# An antibody Fv against an SsgA family regulator

The binder covered a largely helical surface of an SsgA family sporulation/cell division regulator, rich in basic side chains and edged by loops. All structures and binding outcomes here were predicted by computation; none was measured.

Target sequence: MSVVEQYARAHILTDGDLPDQDDGGAIPVVLRYDPQLDPSKVCVALPGRGGRASGSREWTFSRELLEQGLRAPAGSGEVRVWPCGRVQAVVEFHSPQGCSVVQFENKALIRFLRRTYAATAQPVAH

Starting antibody: VH: QVQLVQSGAEVKKPGASVKVSCKVSGYTSSIIFLHWVRQAPGKGLEWMGGFLLKLGNAIYAQKFQGRVTMTEDTSTDTAYMELSSLRSEDTAVYYCATEKMSPGGVNKFDPWGQGTLVTVSS VL: QSVVTQPPSVSAAPGQKVTISCSGSSSNIGGQYVSWYQQLPGTAPKLLIYDSKPASSGIPDRFSGSKSGTSATLGITGLQTGDEADYYCGTWDDSLDGWVFGGGTKLTVL

Co-folded model of the target and the binder:
């Protein structure tokens, strides 16, 4: 089983670290799944500004939350997910610095989820 | 248990369109990716695309992009595949099949519908 | 030429064993679970093998699968005349962002 890492192009609608945000186009966001670390969790990383140290803006949350949020608004802890229009979803990421709101195409999130299911450990245990 | 029942056979002229239905019952809480696969007489299986039930997203195979539309009527739990600008080469059995978008459910099509024969002839 | 290839036919006598190969690439077989489908004459395909073993308890243990690198193999032991069918491998392809089937293998039991 290997780590799944996917770059998804997304629009940051509100950025707690960059309050003066304009729509200059889609940016890369990293979607990560490590089944050896926790097979029930996914991680989303937003790009930091230049000069940010390691441990940039990352949120780890349940894969189930992401699945639920594609169908209807769902939230747990620092993360909320809801559908936006017919083919997009919005994810809120909360931190002490504020709230970042990021819009994804549903198909990018579904592609990531499919890859995480393919990376899940085998049902045969020893 | 998900069950799939498809509409009956169709005979079409070249240039027409066909719309095949697939009634879905036994829904689960998981996201269902409903696939459409066709098979010309004596030929292999050809994936056409799929539709994420309840979510409204479709993914089409490149060969069929522009000619195929996949939809759903959520009030009747019925999925549809419409293929336009029919040619004799589109004569085939058209299947729907489900993939459960969950751990242990991806990368397998189970169950399959019974198939719908579409004959395109002048 | 299909993205995933299978031999067009194989044959063996009743009681013998046979293998059917499925060759692909790192974007499909190399990175994904592979499933195998049995299609008896005049019927819809049926899921036979998922992740190297029978997909359900109704499928005999004499059907098995294996995967190595970018290739997958269906194994059938104790061949019966009722095993005469077409067999397809299938998986997702990350580069095409879509599903791929092998071209199919006709098994004849002689």
């Amino acid at each position: 089983m290997s780590v799944v890492e996917q770059y998804a192009r997304a629009h940051i609608l509100t950025d707690g670290d960059l309050p003066d945000q304009d729509d200059g186009g889609a940016i890369p966001v990293v979607l990560r799944y490590d089944p050896q670390l926790d097979p029930s969790k996914v991680c989303v990383a937003l790009p930091g500004r230049g000069g940010r140290a390691s441990g940039s803006r990352e949120w780890t949350f349940s894969r189930e939350l992401l699945e639920q949020g594609l169908r209807a608004p769902a939230g747990s802890g620092e993360v909320r997910v809801w559908p936006c229009g017919r083919v997009q979803a919005v994810v809120e990421f909360h931190s002490p610095q504020g709230c970042s709101v990021v819009q994804f195409e549903n198909k990018a999130l579904i592609r990531f989820l499919r890859r995480t299911y393919a990376a899940t450990a085998q049902p045969v245990a020893h | 248990q998900v069950q799939l029942v498809q509409s009956g056979a169709e005979v079409k002229k070249p240039g027409a369109s066909v719309k095949v239905s697939c009634k879905v019952s036994g829904y689960t809480s998981s996201i269902i990716f409903l696939h459409w696969v066709r098979q010309a007489p004596g030929k292999g299986l050809e994936w056409m695309g799929g539709f994420l039930l309840k979510l409204g997203n479709a993914i089409y195979a490149q060969k069929f992009q522009g000619r195929v539309t996949m939809t759903e009527d959520t009030s009747t739990d019925t999925a549809y595949m419409e293929l336009s600008s029919l040619r004799s080469e589109d004569t085939a059995v058209y299947y729907c099949a489900t993939e459960k978008m969950s751990p242990g459910g991806v990368n397998k099509f189970d169950p399959w519908g019974q198939g719908t024969l579409v004959t395109v002839s002048s | 030429q299909s993205v995933v290839t299978q031999p067009p036919s194989v044959s063996a006598a009743p009681g013998q064993k046979v293998t059917i190969s499925c060759s692909g690439s790192s974007s499909n077989i190399g990175g994904q679970y592979v499933s195998w489908y049995q299609q008896l004459p005049g019927t819809a395909p049926k899921l036979l093998i998922y992740d190297s073993k029978p997909a359900s308890s109704g499928i005999p243990d004499r059907f098995s699968g294996s995967k190595s690198g970018t290739s997958a193999t269906l194994g059938i032991t104790g061949l019966q005349t009722g095993d005469e069918a077409d067999y397809y491998c299938g998986t997702w392809d990350d580069s095409l962002d879509g599903w791929v089937f092998g071209g199919g293998t006709k098994l004849t039991v002689l």

Residues are numbered sequentially along each chain, with no antibody scheme. Each design was one mutation of the incumbent, the best binder so far.

## CDR-L1, CDR-L3 and CDR-H3 at the C-terminal helix

Light p.Trp92Gln replaced a CDR-L3 ring that lay against target Arg114. Against the incumbent, it was predicted to leave a far poorer binder. No reliable pose emerged, perhaps because glutamine lacks the broad aromatic face that suits an arginine.

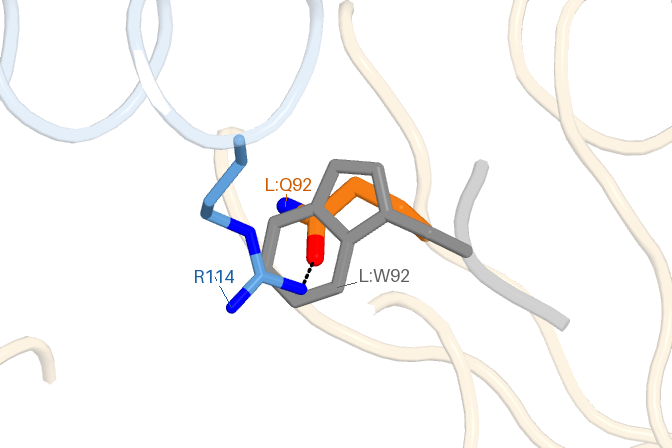
Light p.Trp92Gln beside target Arg114, with the old side chain gray, the new one orange and the target blue. The close-ups each come from a single predicted structure, whose polar contacts are dashed; the discussion ignores those that don't recur across predictions.

Light p.Gln32Asn shortened a CDR-L1 residue that only grazed target Ala118. For binding, it was predicted to be strongly detrimental. The complex could not be modelled with confidence, which so faint a contact did not explain.

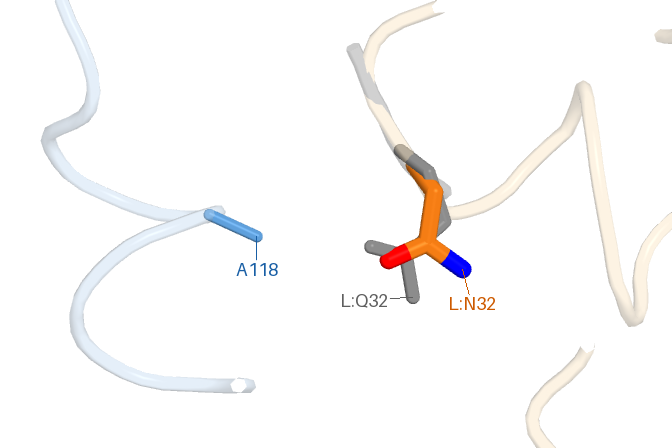
Light p.Gln32Asn near target Ala118.

Heavy p.Ser102Asp put a charge in CDR-H3, where serine brushed target Tyr117. The expected effect on affinity was a large loss. The variant had no dependable pose; a carboxylate may have disturbed the loop, though the contacts could not say.

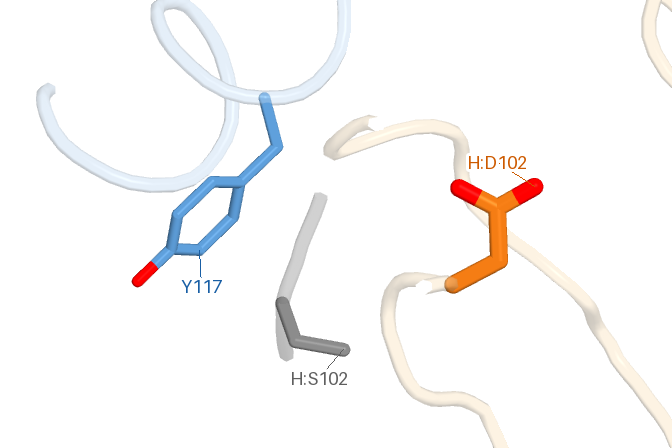
Heavy p.Ser102Asp, laid onto the earlier design's pose, near target Tyr117.

Light p.Asp94Ile removed a CDR-L3 aspartate that packed and formed a salt bridge with target Arg115, and made a backbone hydrogen bond to Arg111. The prediction came out far worse than the incumbent's. Docking was uncertain, plausibly because isoleucine offered these arginines no countercharge.

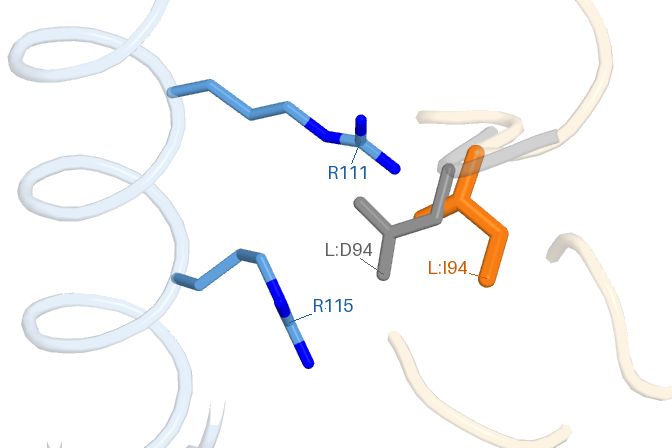
Light p.Asp94Ile, laid onto the earlier design's pose, with target Arg111 and Arg115.

Heavy p.Val106Met lengthened a CDR-H3 side chain resting on target Tyr117. Benchmarked against the incumbent, it ranked far lower for predicted binding. No convincing complex formed, suggesting that compact, branched valine fitted better than a long, flexible chain.

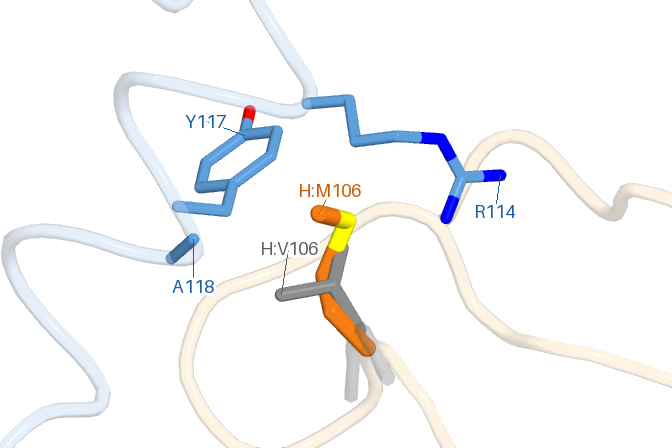
Heavy p.Val106Met with target Arg114, Tyr117 and Ala118.

Light p.Trp92Glu swapped the ring on target Arg114 for an acid. After it, the binder was expected to lose much affinity. As with glutamine, the pose was unresolved, so opposite charge apparently could not replace aromatic packing.

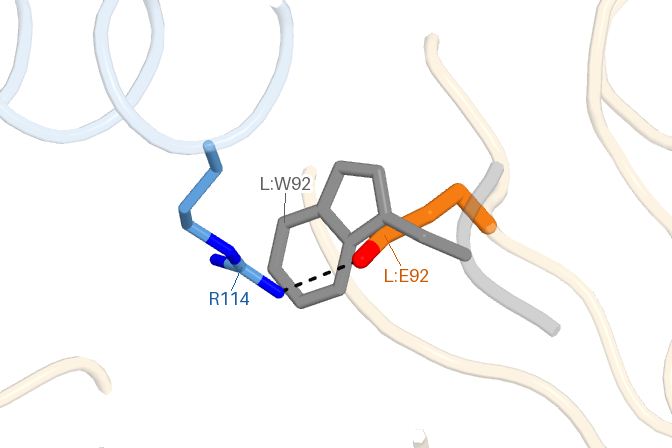
Light p.Trp92Glu beside target Arg114.

Heavy p.Asn107Asp charged a CDR-H3 residue that lightly touched target Arg114 and Ala118. It was predicted to make a much poorer binder than the incumbent. No trustworthy pose was found, leaving the cause unclear.

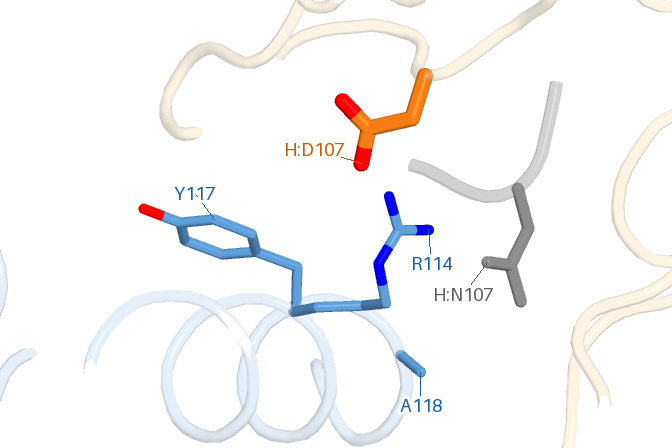
Heavy p.Asn107Asp, laid onto the earlier design's pose, with target Arg114, Tyr117 and Ala118.

Heavy p.Met101Leu changed a CDR-H3 methionine that packed on target Arg114 and Tyr117, with a backbone hydrogen bond to the latter. For binding, it was predicted to be beneficial, and the design became the incumbent. Leu101 packed on target Ile110 instead, while heavy Val106 picked up Arg114 and heavy Leu55 let go of target Leu70. Branched leucine probably fitted the hydrophobic Ile110 surface more snugly.

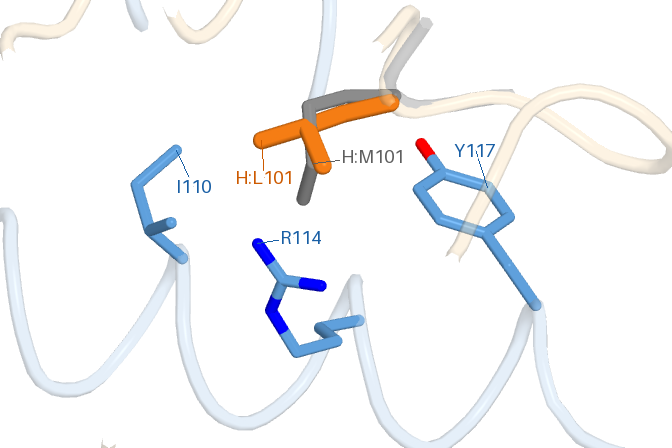
Heavy p.Met101Leu with target Ile110, Arg114 and Tyr117.

## CDR-H1 and CDR-H2 around target Arg71 and Lys107

Heavy p.Ser30Gly removed a CDR-H1 side chain that skimmed target Arg71. The expected effect on affinity was a gain, so it was carried forward. Gly30 took over the backbone hydrogen bond to Arg71 from heavy Ser29, and heavy Ile31 reached target Glu67. Glycine's backbone freedom may have let the loop settle closer.

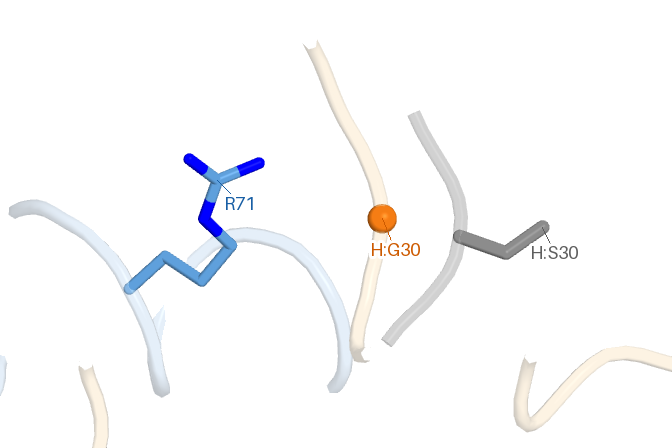
Heavy p.Ser30Gly beside target Arg71.

Heavy p.Leu55Phe enlarged a CDR-H2 residue packed against target Arg71 and Ile110. Its computed binding was far worse than the incumbent's. The ring kept Ile110 and traded Arg71 for Leu70, but heavy Ile31 lost target Glu67 and Ile110, and heavy Asn57 lost target Val87. The extra bulk probably pushed these neighbors away.

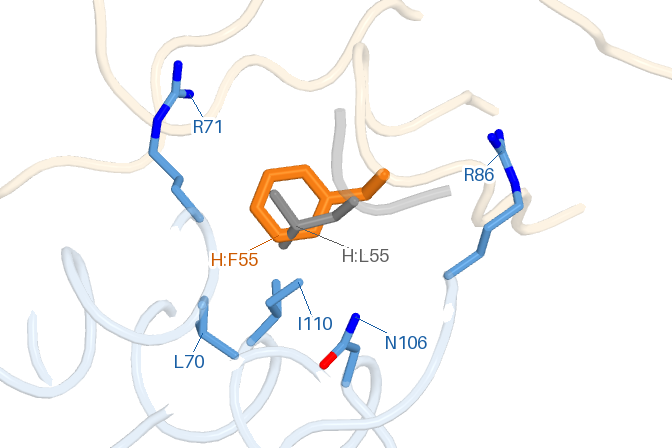
Heavy p.Leu55Phe among target Leu70, Arg71, Arg86, Asn106 and Ile110.

Heavy p.Ala58Leu altered a CDR-H2 residue whose backbone hydrogen-bonded to target Lys107. Compared with the incumbent, it ranked lower for predicted binding. Leucine only grazed Lys107, while heavy Leu55 left target Ile110 and heavy Asn57 left Val87. The larger side chain seemed to shift the loop without adding useful packing.

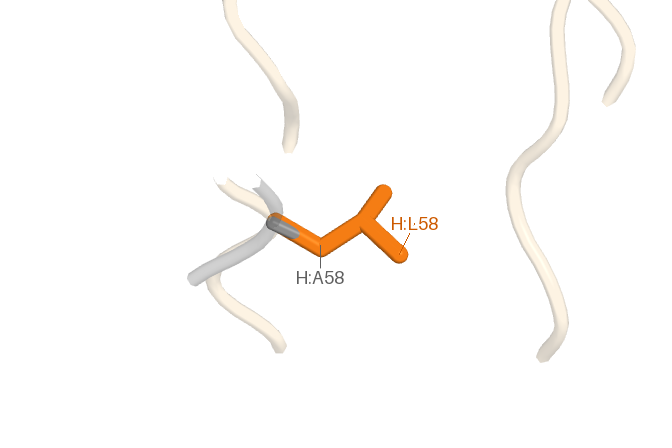
Heavy p.Ala58Leu, with no target residue close enough to draw.

Heavy p.Asn57Asp charged a CDR-H2 residue that packed on target Val87 and Lys107 and hydrogen-bonded to Asn106. The binder was expected to gain affinity, and this design became the incumbent. Asp57 kept those contacts and added packing on Asn106. A negative charge near Lys107 probably helped, although no salt bridge appeared.

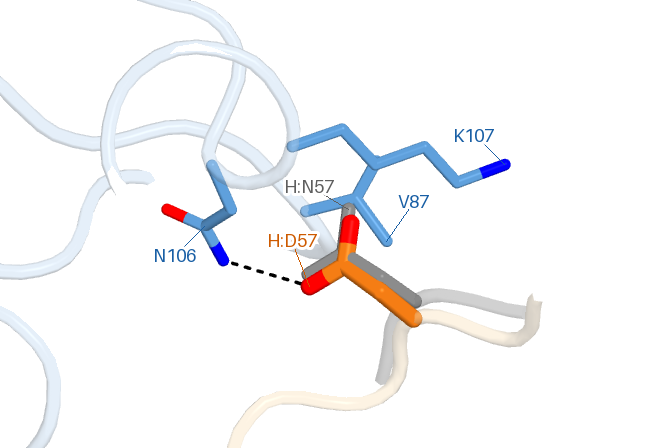
Heavy p.Asn57Asp with target Val87, Asn106 and Lys107.

## The light-chain rim and CDR-H3

Light p.Gly31Arg added a long basic side chain where CDR-L1 just met target Ala118, Ala121 and Gln122. Against the incumbent, it was predicted to leave a poorer binder. The arginine sat close to target Arg115 and probably repelled it. Light Tyr33 lost its hydrogen bond to target Thr120, and heavy Leu55 and Asp57 lost packing on target Ile110 and Asn106.

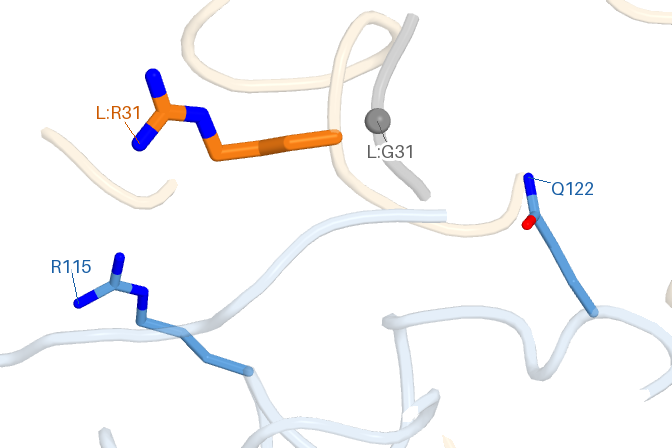
Light p.Gly31Arg with target Arg115 and Gln122.

Light p.Asp97Gln neutralized a CDR-L3 acid at the fringe of target Arg111. For binding, it was predicted to be detrimental. Glutamine packed on Arg111, but heavy Leu55 lost target Ile110 and heavy Asp57 lost its hold on Asn106. The charge may have been worth more than the closer contact.

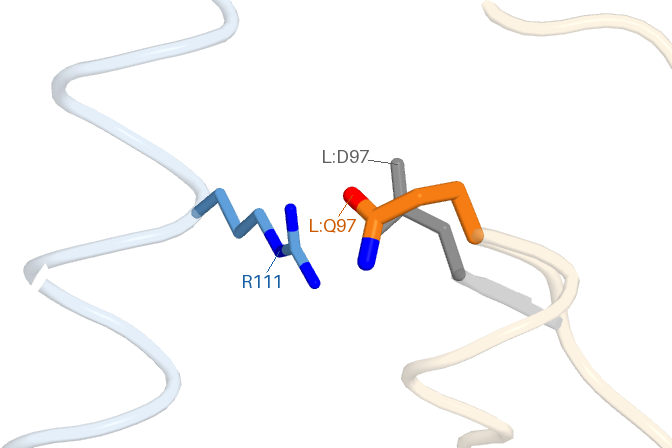
Light p.Asp97Gln beside target Arg111.

Light p.Gln32Asp put an acid where glutamine faintly touched target Ala118 and Ala121. No real effect on affinity was expected, and the incumbent stayed. Asp32 packed on Ala118, while light Asp94 lost its packing on target Arg115, perhaps an even trade. Aspartate is as short as asparagine, so length alone could not explain the earlier result here, obtained on a different incumbent.

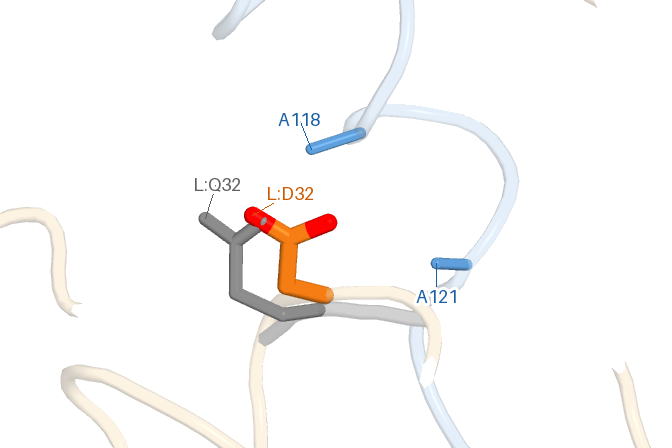
Light p.Gln32Asp with target Ala118 and Ala121.

Heavy p.Asn107Asp was tried again, now that the asparagine hydrogen-bonded to target Arg114. The prediction was far worse than for the incumbent. Asp107 formed a salt bridge with Arg114, yet heavy Leu55 lost target Ile110 and heavy Asp57 lost its packing and hydrogen bond with Asn106. Heavy Glu99 already paired with Arg114, so a second acid may have been unwelcome in both attempts.

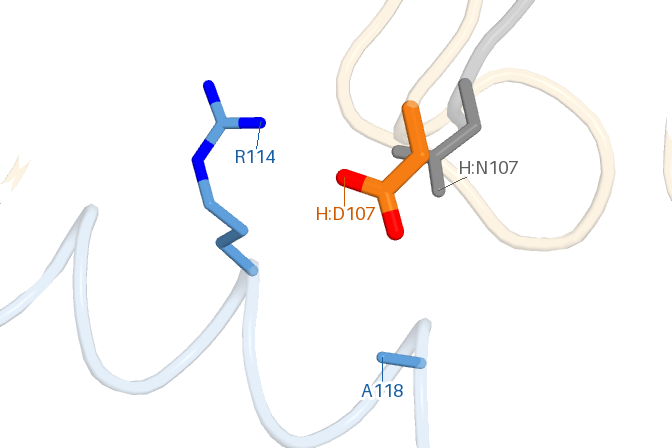
Heavy p.Asn107Asp with target Arg114 and Ala118.

## The whole interface

The best design carried heavy p.Ser30Gly/p.Asn57Asp/p.Met101Leu. It ranked far above the start for predicted binding, with a confidently modelled interface.

Best design: VH: QVQLVQSGAEVKKPGASVKVSCKVSGYTSGIIFLHWVRQAPGKGLEWMGGFLLKLGDAIYAQKFQGRVTMTEDTSTDTAYMELSSLRSEDTAVYYCATEKLSPGGVNKFDPWGQGTLVTVSS VL: QSVVTQPPSVSAAPGQKVTISCSGSSSNIGGQYVSWYQQLPGTAPKLLIYDSKPASSGIPDRFSGSKSGTSATLGITGLQTGDEADYYCGTWDDSLDGWVFGGGTKLTVL

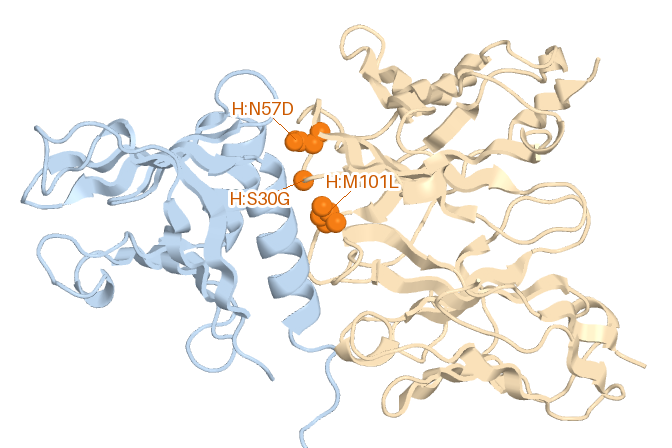
The final complex, with the target pale blue, the binder pale orange and side chains that differ from the start as orange spheres.

The predictions favored a binder built around target Ile110, Arg114 and Tyr117. Ile110 took aliphatic side chains at heavy Ile31, Leu52, Leu55 and Leu101. Arg114 was held by the aromatic light Trp92, the acidic heavy Glu99 and the neutral heavy Asn107, while Tyr117 took compact packing from heavy Pro103 and Val106.

Around that core, the predictions favored acids at light Asp94 and Asp97, facing target Arg111 and Arg115, and at heavy Asp57, facing target Asn106 and Lys107. Small residues at heavy Gly30 and Ala58 suited backbone hydrogen bonds to target Arg71 and Lys107.

They disfavored extra bulk at heavy 55, 58 and 106, polar replacements for light Trp92, asparagine at light 32 and arginine at light 31. Basic as this surface was, acids paid off only in particular places, and were best avoided at heavy 102 and 107.